The surface that the binder covers on its target, an HTH merR-type domain-containing protein, is part helix and part strand. The helical side is polar and rich in charges, while the strands present largely hydrophobic side chains with arginines nearby. The binder is a 64-residue miniprotein that meets this surface mainly through its first and third helices.

Target sequence: MQTGRPVSVQPTKTIPGSFPLQNGFVDISEVARKAGFHCPFMVSRRVWEDVITPDDTARMYGQTESARLWDLMESFRNEALKGRVDKMSFALIVMSGQRRPKLVLLKSHLKEQTDGRRGIVITLPDEN

Starting binder sequence: MDYLTKEVLEEIVEIIQEEGFTDPEDVYELFREHVKTPEQYEDFLSEMRHIIPQIQRLQAMIAA

Backbone model:
């Protein structure tokens, strides 16, 4: 049964669930909040597609976007606790399509968002 | 951990999963040529304490 909600906004291309894609970034602020970070927290589209989204093999072993996001938050916290908060590189370990752990390097930047708040943006090393 | 290249980090991950290391110091002994200062040494051990459990968890998922 459909509700009578007035959803008149044009459909946006969103990643399923609670992770909408906005201007080339995916907002993961809710996961970050659960991990103790109370600021806007975004990942680039490339990070979402290439790192957070499991391939078919990884899904067969039980990998999910949510589990990988949580691992990203823990890896970010580990590096942030070293006292480098405005920009940093950190490593994330994921299950690869070859049935083995794989290292992925990520970068984070503290960046002013369009609403004037300071937030965290996660990108691949070869993104600006 | 800017003192480690991506290639060295990938080697570290491979060795940890192949050898089954649980002690960060054992990893350090294999890669000590890349660690030059006391600050880097502490950072290296801290990173291994984080990485080793992640590798172990993922390996357990494969074995299950």
């Amino acid at each position: 049964m459909q509700t009578g909600r007035p959803v008149s906004v044009q459909p946006t291309k969103t990643i399923p669930g609670s992770f909408p894609l906005q201007n080339g970034f995916v907002d993961i602020s809710e996961v970050a909040r659960k991990a103790g970070f109370h600021c806007p927290f975004m990942v680039s589209r490339r990070v979402w597609e290439d790192v957070i989204t499991p391939d078919d093999t990884a899904r067969m072993y039980g990998q999910t976007e949510s589990a990988r996001l949580w691992d990203l938050m823990e890896s970010f916290r580990n590096e942030a606790l070293k006292g480098r908060v405005d920009k940093m590189s950190f490593a994330l370990i994921v299950m690869s399509g070859q049935r083995r752990p794989k290292l992925v390097l990520l970068k984070s930047h503290l960046k002013e968002q369009t609403d004037g708040r300071r937030g965290i943006v996660i990108t691949l090393p070869d993104e600006n | 951990m800017d003192y480690l290249t991506k290639e060295v980090l990938e080697e570290i991950v491979e060795i940890i999963q192949e050898e089954g290391f649980t002690d960060p110091e054992d990893v350090y002994e294999l890669f000590r040529e890349h660690v030059k200062t006391p600050e880097q040494y502490e950072d290296f051990l801290s990173e291994m304490r984080h990485i080793i459990p992640q590798i172990q968890r993922l390996q357990a998922m494969i074995a299950a």

All structures and binding effects here are computed, not measured, and may be mistaken. Each variant carries one binder mutation and is compared with the incumbent, the best design so far.

With Arg57→His, in the third helix, predicted binding is weaker. The arginine forms a salt bridge with target Asp71, whereas histidine finds no lasting partner, and binder His50 also loses contact with target Glu74. A shorter, mostly neutral side chain probably serves this acidic patch less well.

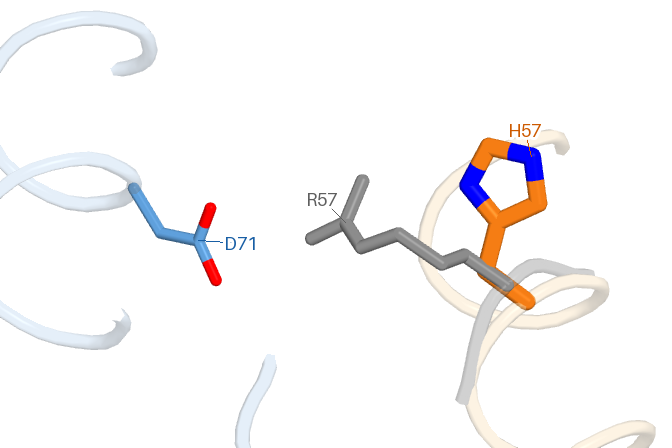
Arg57→His is shown beside target Asp71, with the old side chain in gray, the new in orange and the target in blue. Only one of the repeated predictions is pictured each time, with dashes for its possible hydrogen bonds; a bond that most other predictions lack is treated as absent in the text.

Gln17→Glu, in the first helix, leaves predicted affinity about the same. Glutamate keeps the contact with target Pro101 and adds packing and a salt bridge with target Arg100, while binder Gln59 loses touch with Pro101. The new ion pair may only just repay the cost of shedding water. Gln17 stays.

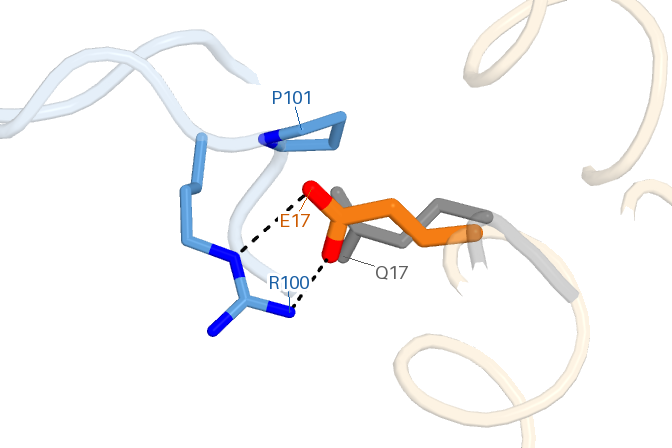
Gln17→Glu is shown with target Arg100 and Pro101.

The modelled interface deteriorates sharply with Leu9→Val, also in the first helix. Leucine rests against Leu103 on a target strand. The valine variant cannot be placed reliably, so its contacts are unknown, but the shorter side chain may fail to reach this hydrophobic partner.

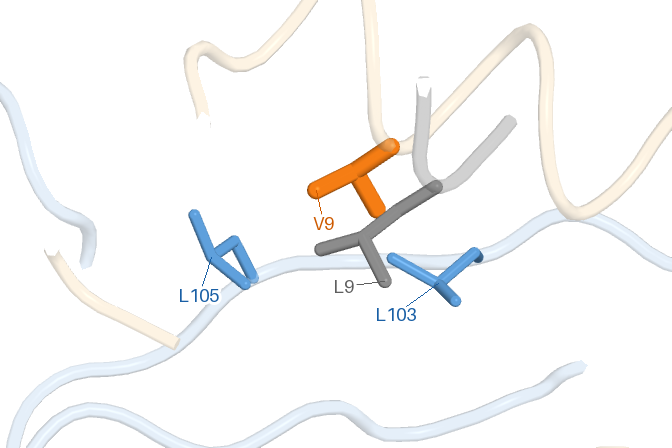
Leu9→Val appears alongside target Leu103 and Leu105.

Leu58→Gly, in the third helix, is predicted to be harmful. Leucine lies against target Ile93, Val94, Met95 and Pro101, and with glycine no dependable binding arrangement emerges. Removing the side chain presumably forfeits this packing and may loosen the helix too.

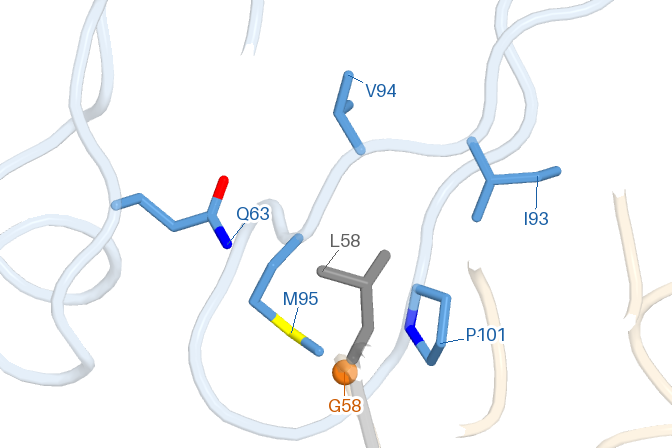
Leu58→Gly is shown among target Gln63, Ile93, Val94, Met95 and Pro101.

At the same position, Leu58→Gln decreases predicted affinity. Glutamine still touches target Val94 and Met95 and hydrogen-bonds to the backbone of Ile93 and Met95, but gives up leucine's packing against Ile93 and Pro101. Polar bonds apparently do not make up for the lost nonpolar fit. The starting design remains the incumbent.

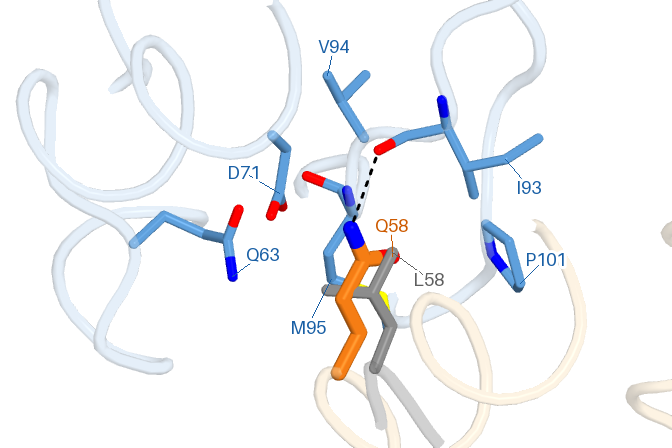
Leu58→Gln is shown with target Gln63, Asp71, Ile93, Val94, Met95 and Pro101.

Predicted binding is stronger with Pro53→Arg, in the third helix. Neither residue holds a steady contact with the target in this comparison, so direct interactions do not explain the gain. Proline lacks the amide hydrogen that helical bonding needs, and replacing it plausibly steadies the helix. This variant becomes the incumbent.

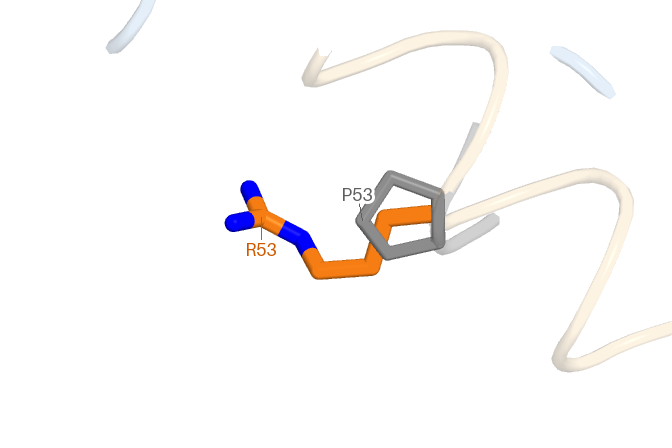
Pro53→Arg is shown with no target residue near enough to draw.

Leu9→Ile makes predicted binding much weaker. In place of leucine's contact with target Leu103 there is no trustworthy model of the complex to inspect. Isoleucine matches leucine in size, so lost bulk cannot explain both mutations at this site. Like valine, it branches at the β-carbon, which may suit neither the packing nor the helix.

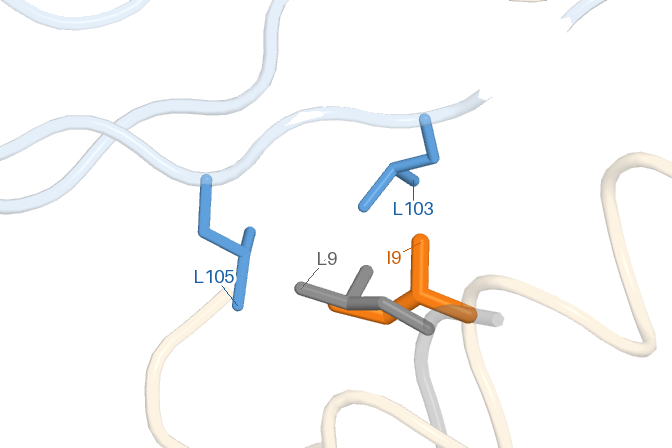
Leu9→Ile appears beside target Leu103 and Leu105.

In the binder's N-terminal loop, Asp2→Thr is predicted to be harmless but brings no advantage. Neither side chain engages the target persistently, which fits the neutral result. The mutation is not retained.

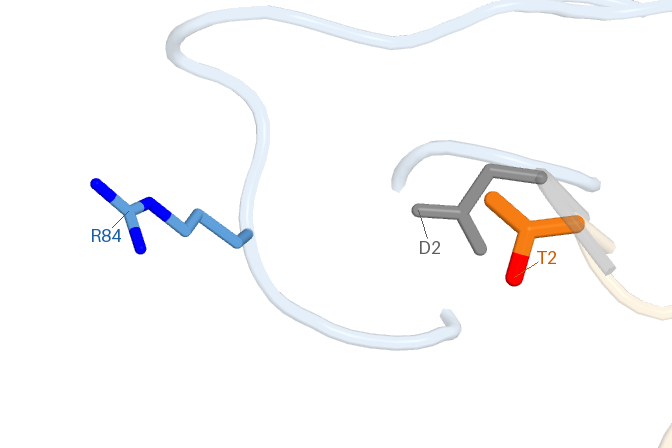
Asp2→Thr is shown with target Arg84.

Predicted affinity decreases steeply with Gln54→Arg, in the third helix. Arginine preserves glutamine's contact with target Ile93 and adds packing and a salt bridge with Asp71, while binder His50 stops packing against target Ser75. The contacts hardly explain so large a loss, though the bulkier residue may disturb the fit of its neighbours. Gln54 is kept.

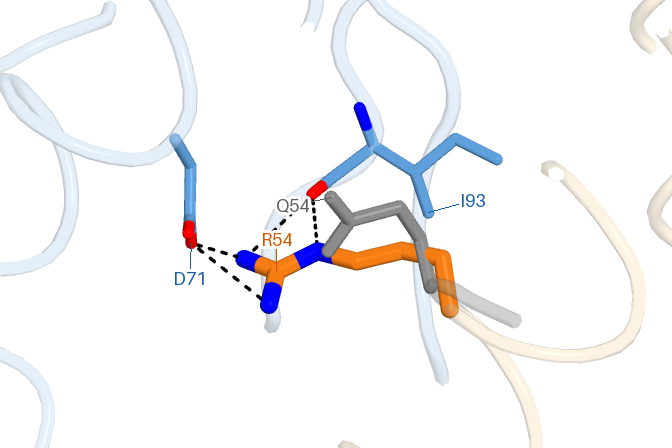
Gln54→Arg is shown with target Asp71 and Ile93.

With Glu47→Leu, earlier in the same helix, the modelled interface improves greatly. Glutamate hydrogen-bonds to target Asn78 and pairs with Lys82, but also lies near the negative charge of Glu79. Leucine only grazes Asn78. Elsewhere, binder Met1 gains contact with target Glu79, binder Val13 with target Pro101, and binder Gln54 with the backbone of target Asp71, although binder Gln17 loses a backbone bond to Pro101. The benefit probably comes from relieving repulsion and the cost of desolvating a carboxylate, more than from leucine's own packing. Leu47 joins Arg53 in the incumbent.

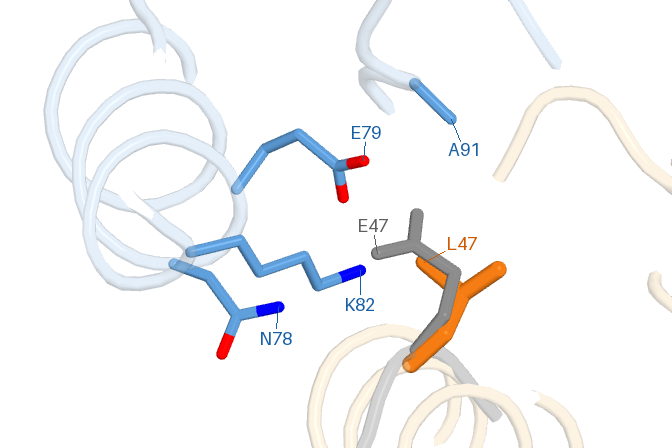
Glu47→Leu is shown among target Asn78, Glu79, Lys82 and Ala91.

Glu14→Asp, in the first helix, has little effect on predicted binding. Both acids form a salt bridge with target Arg100, whose flexible side chain can probably accommodate either length. The incumbent keeps Glu14.

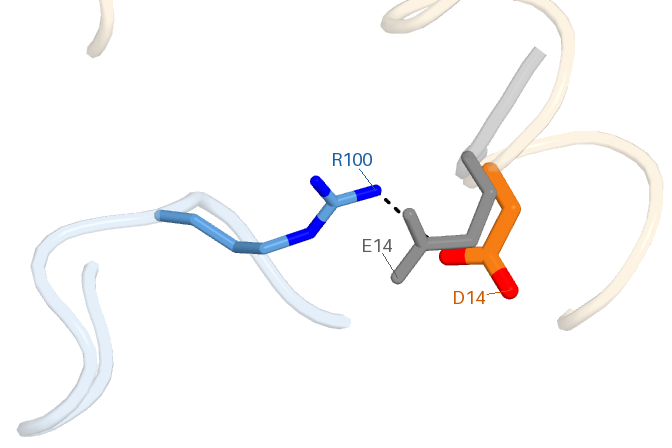
Glu14→Asp appears next to target Arg100.

Near the end of the third helix, Met61→His leaves the modelled interface about as good as before. Methionine brushes Gly62 and Gln63 in a target loop, and histidine settles against Gly62. This peripheral contact seems to count for little, and the mutation is dropped.

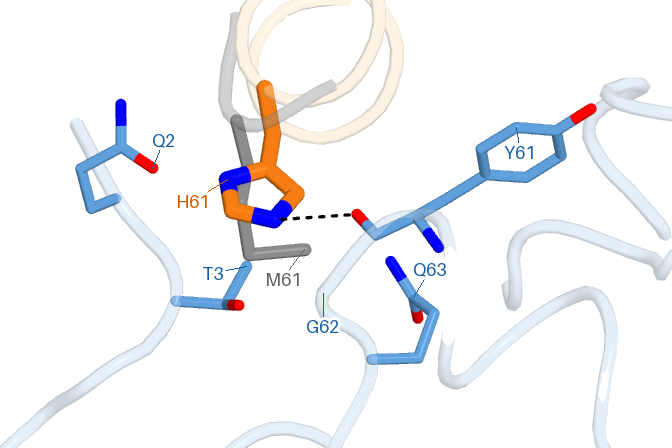
Met61→His is shown with target Gln2, Thr3, Tyr61, Gly62 and Gln63.

Predicted affinity holds steady with Asp43→Glu, in the third helix. Aspartate forms a salt bridge with target Lys82 while sitting close to the like charge of Glu79. Glutamate still touches Lys82 but loses both the attraction and the repulsion, which may cancel. Asp43 remains.

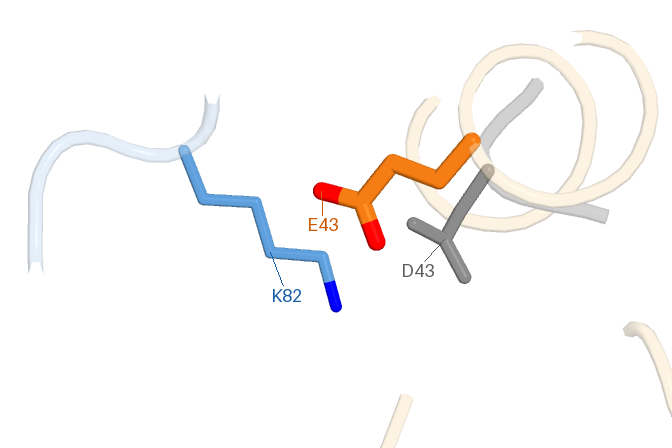
Asp43→Glu is shown beside target Lys82.

His50→Val, in the middle of the third helix, is predicted to be helpful. Histidine lies against target Glu74, Ser75 and Asn78 and hydrogen-bonds to Ser75, whereas valine touches only Glu74 and Asn78. Binder Ser46 now bonds to target Asn78, and binder Gln17 contacts target Arg100 and the backbone of Pro101, while binder Val13 and Ile55 lose contact with Pro101. The smaller residue may let the helices seat more favorably. Val50 is carried forward.

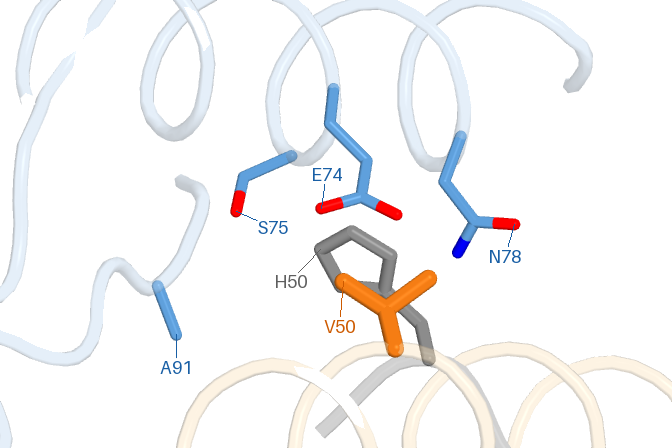
His50→Val is shown with target Glu74, Ser75, Asn78 and Ala91.

With Met61→Gln, predicted binding is essentially unchanged. Methionine's packing against target Gly62 and Gln63 gives way to a hydrogen bond with the Gly62 backbone. As with histidine, the result suggests a tolerant position, and Met61 stays.

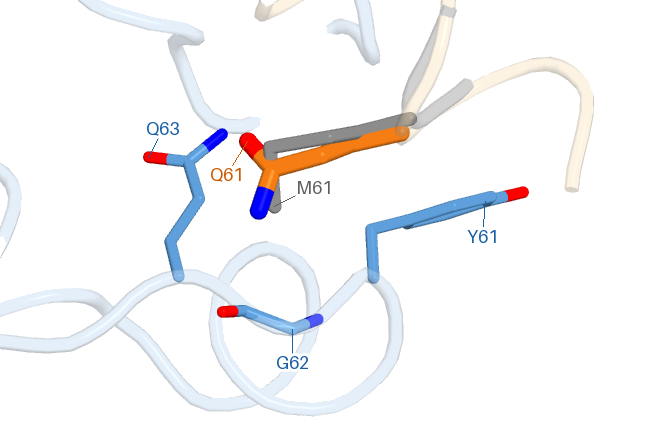
Met61→Gln appears with target Tyr61, Gly62 and Gln63.

Arg57→Lys makes no appreciable difference to predicted affinity and is not adopted. In the incumbent, arginine forms salt bridges with target Asp71 and Glu74, and lysine keeps only the one to Asp71. Taken with the histidine variant on an earlier background, this suggests that a positive charge reaching Asp71 is what matters.

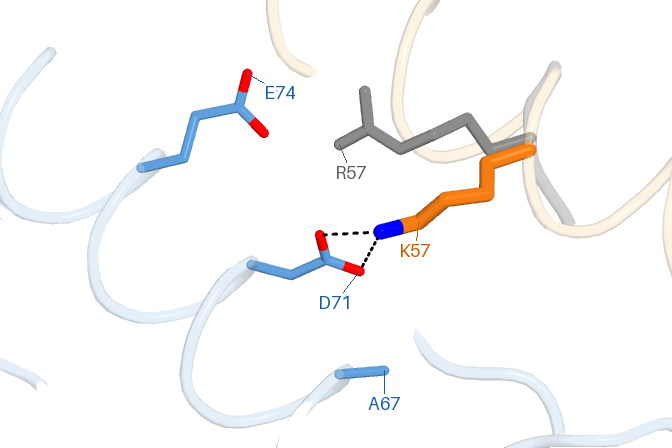
Arg57→Lys is shown with target Ala67, Asp71 and Glu74.

The best design overall combines Glu47→Leu, His50→Val and Pro53→Arg. Its predicted binding is much stronger than that of the starting design, and its interface is modelled with confidence. In this complex, binder Arg53 forms a salt bridge with target Glu74, a contact not evident when the mutation first appears.

Final binder sequence: MDYLTKEVLEEIVEIIQEEGFTDPEDVYELFREHVKTPEQYEDFLSLMRVIIRQIQRLQAMIAA

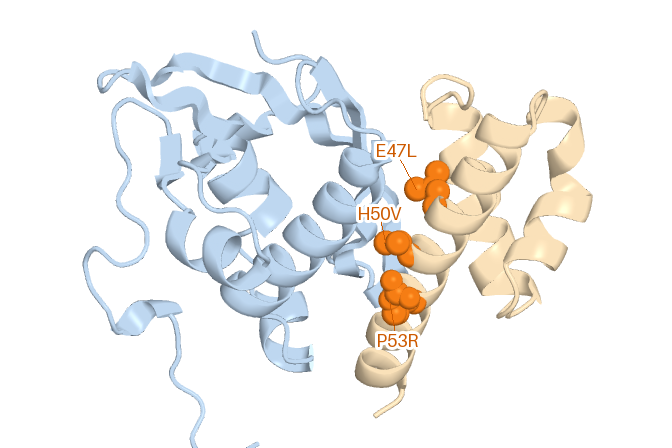
The whole final complex is shown with the target in pale blue, the binder in pale orange and the side chains that differ from the start as orange spheres.

Against the target's strands, the predictions favor leucine at binder position 9, facing Leu103, and at position 58, covering Ile93, Val94, Met95 and Pro101. They strongly disfavor valine or isoleucine at 9, and disfavor glycine or glutamine at 58.

Against the acidic target helix, they favor a long, positively charged side chain at binder position 57, uncharged leucine over glutamate at 47, compact valine over histidine at 50, and helix-compatible arginine over proline at 53. Position 54 fares far better with glutamine than with arginine, despite the salt bridge that arginine offers. Binder positions 2, 14, 17, 43 and 61 tolerate the mutations tried. Overall, the predictions reward well-shaped hydrophobic contacts and appear to reward a regular third helix with less charge repulsion, while an extra salt bridge or hydrogen bond alone is no assurance of a gain.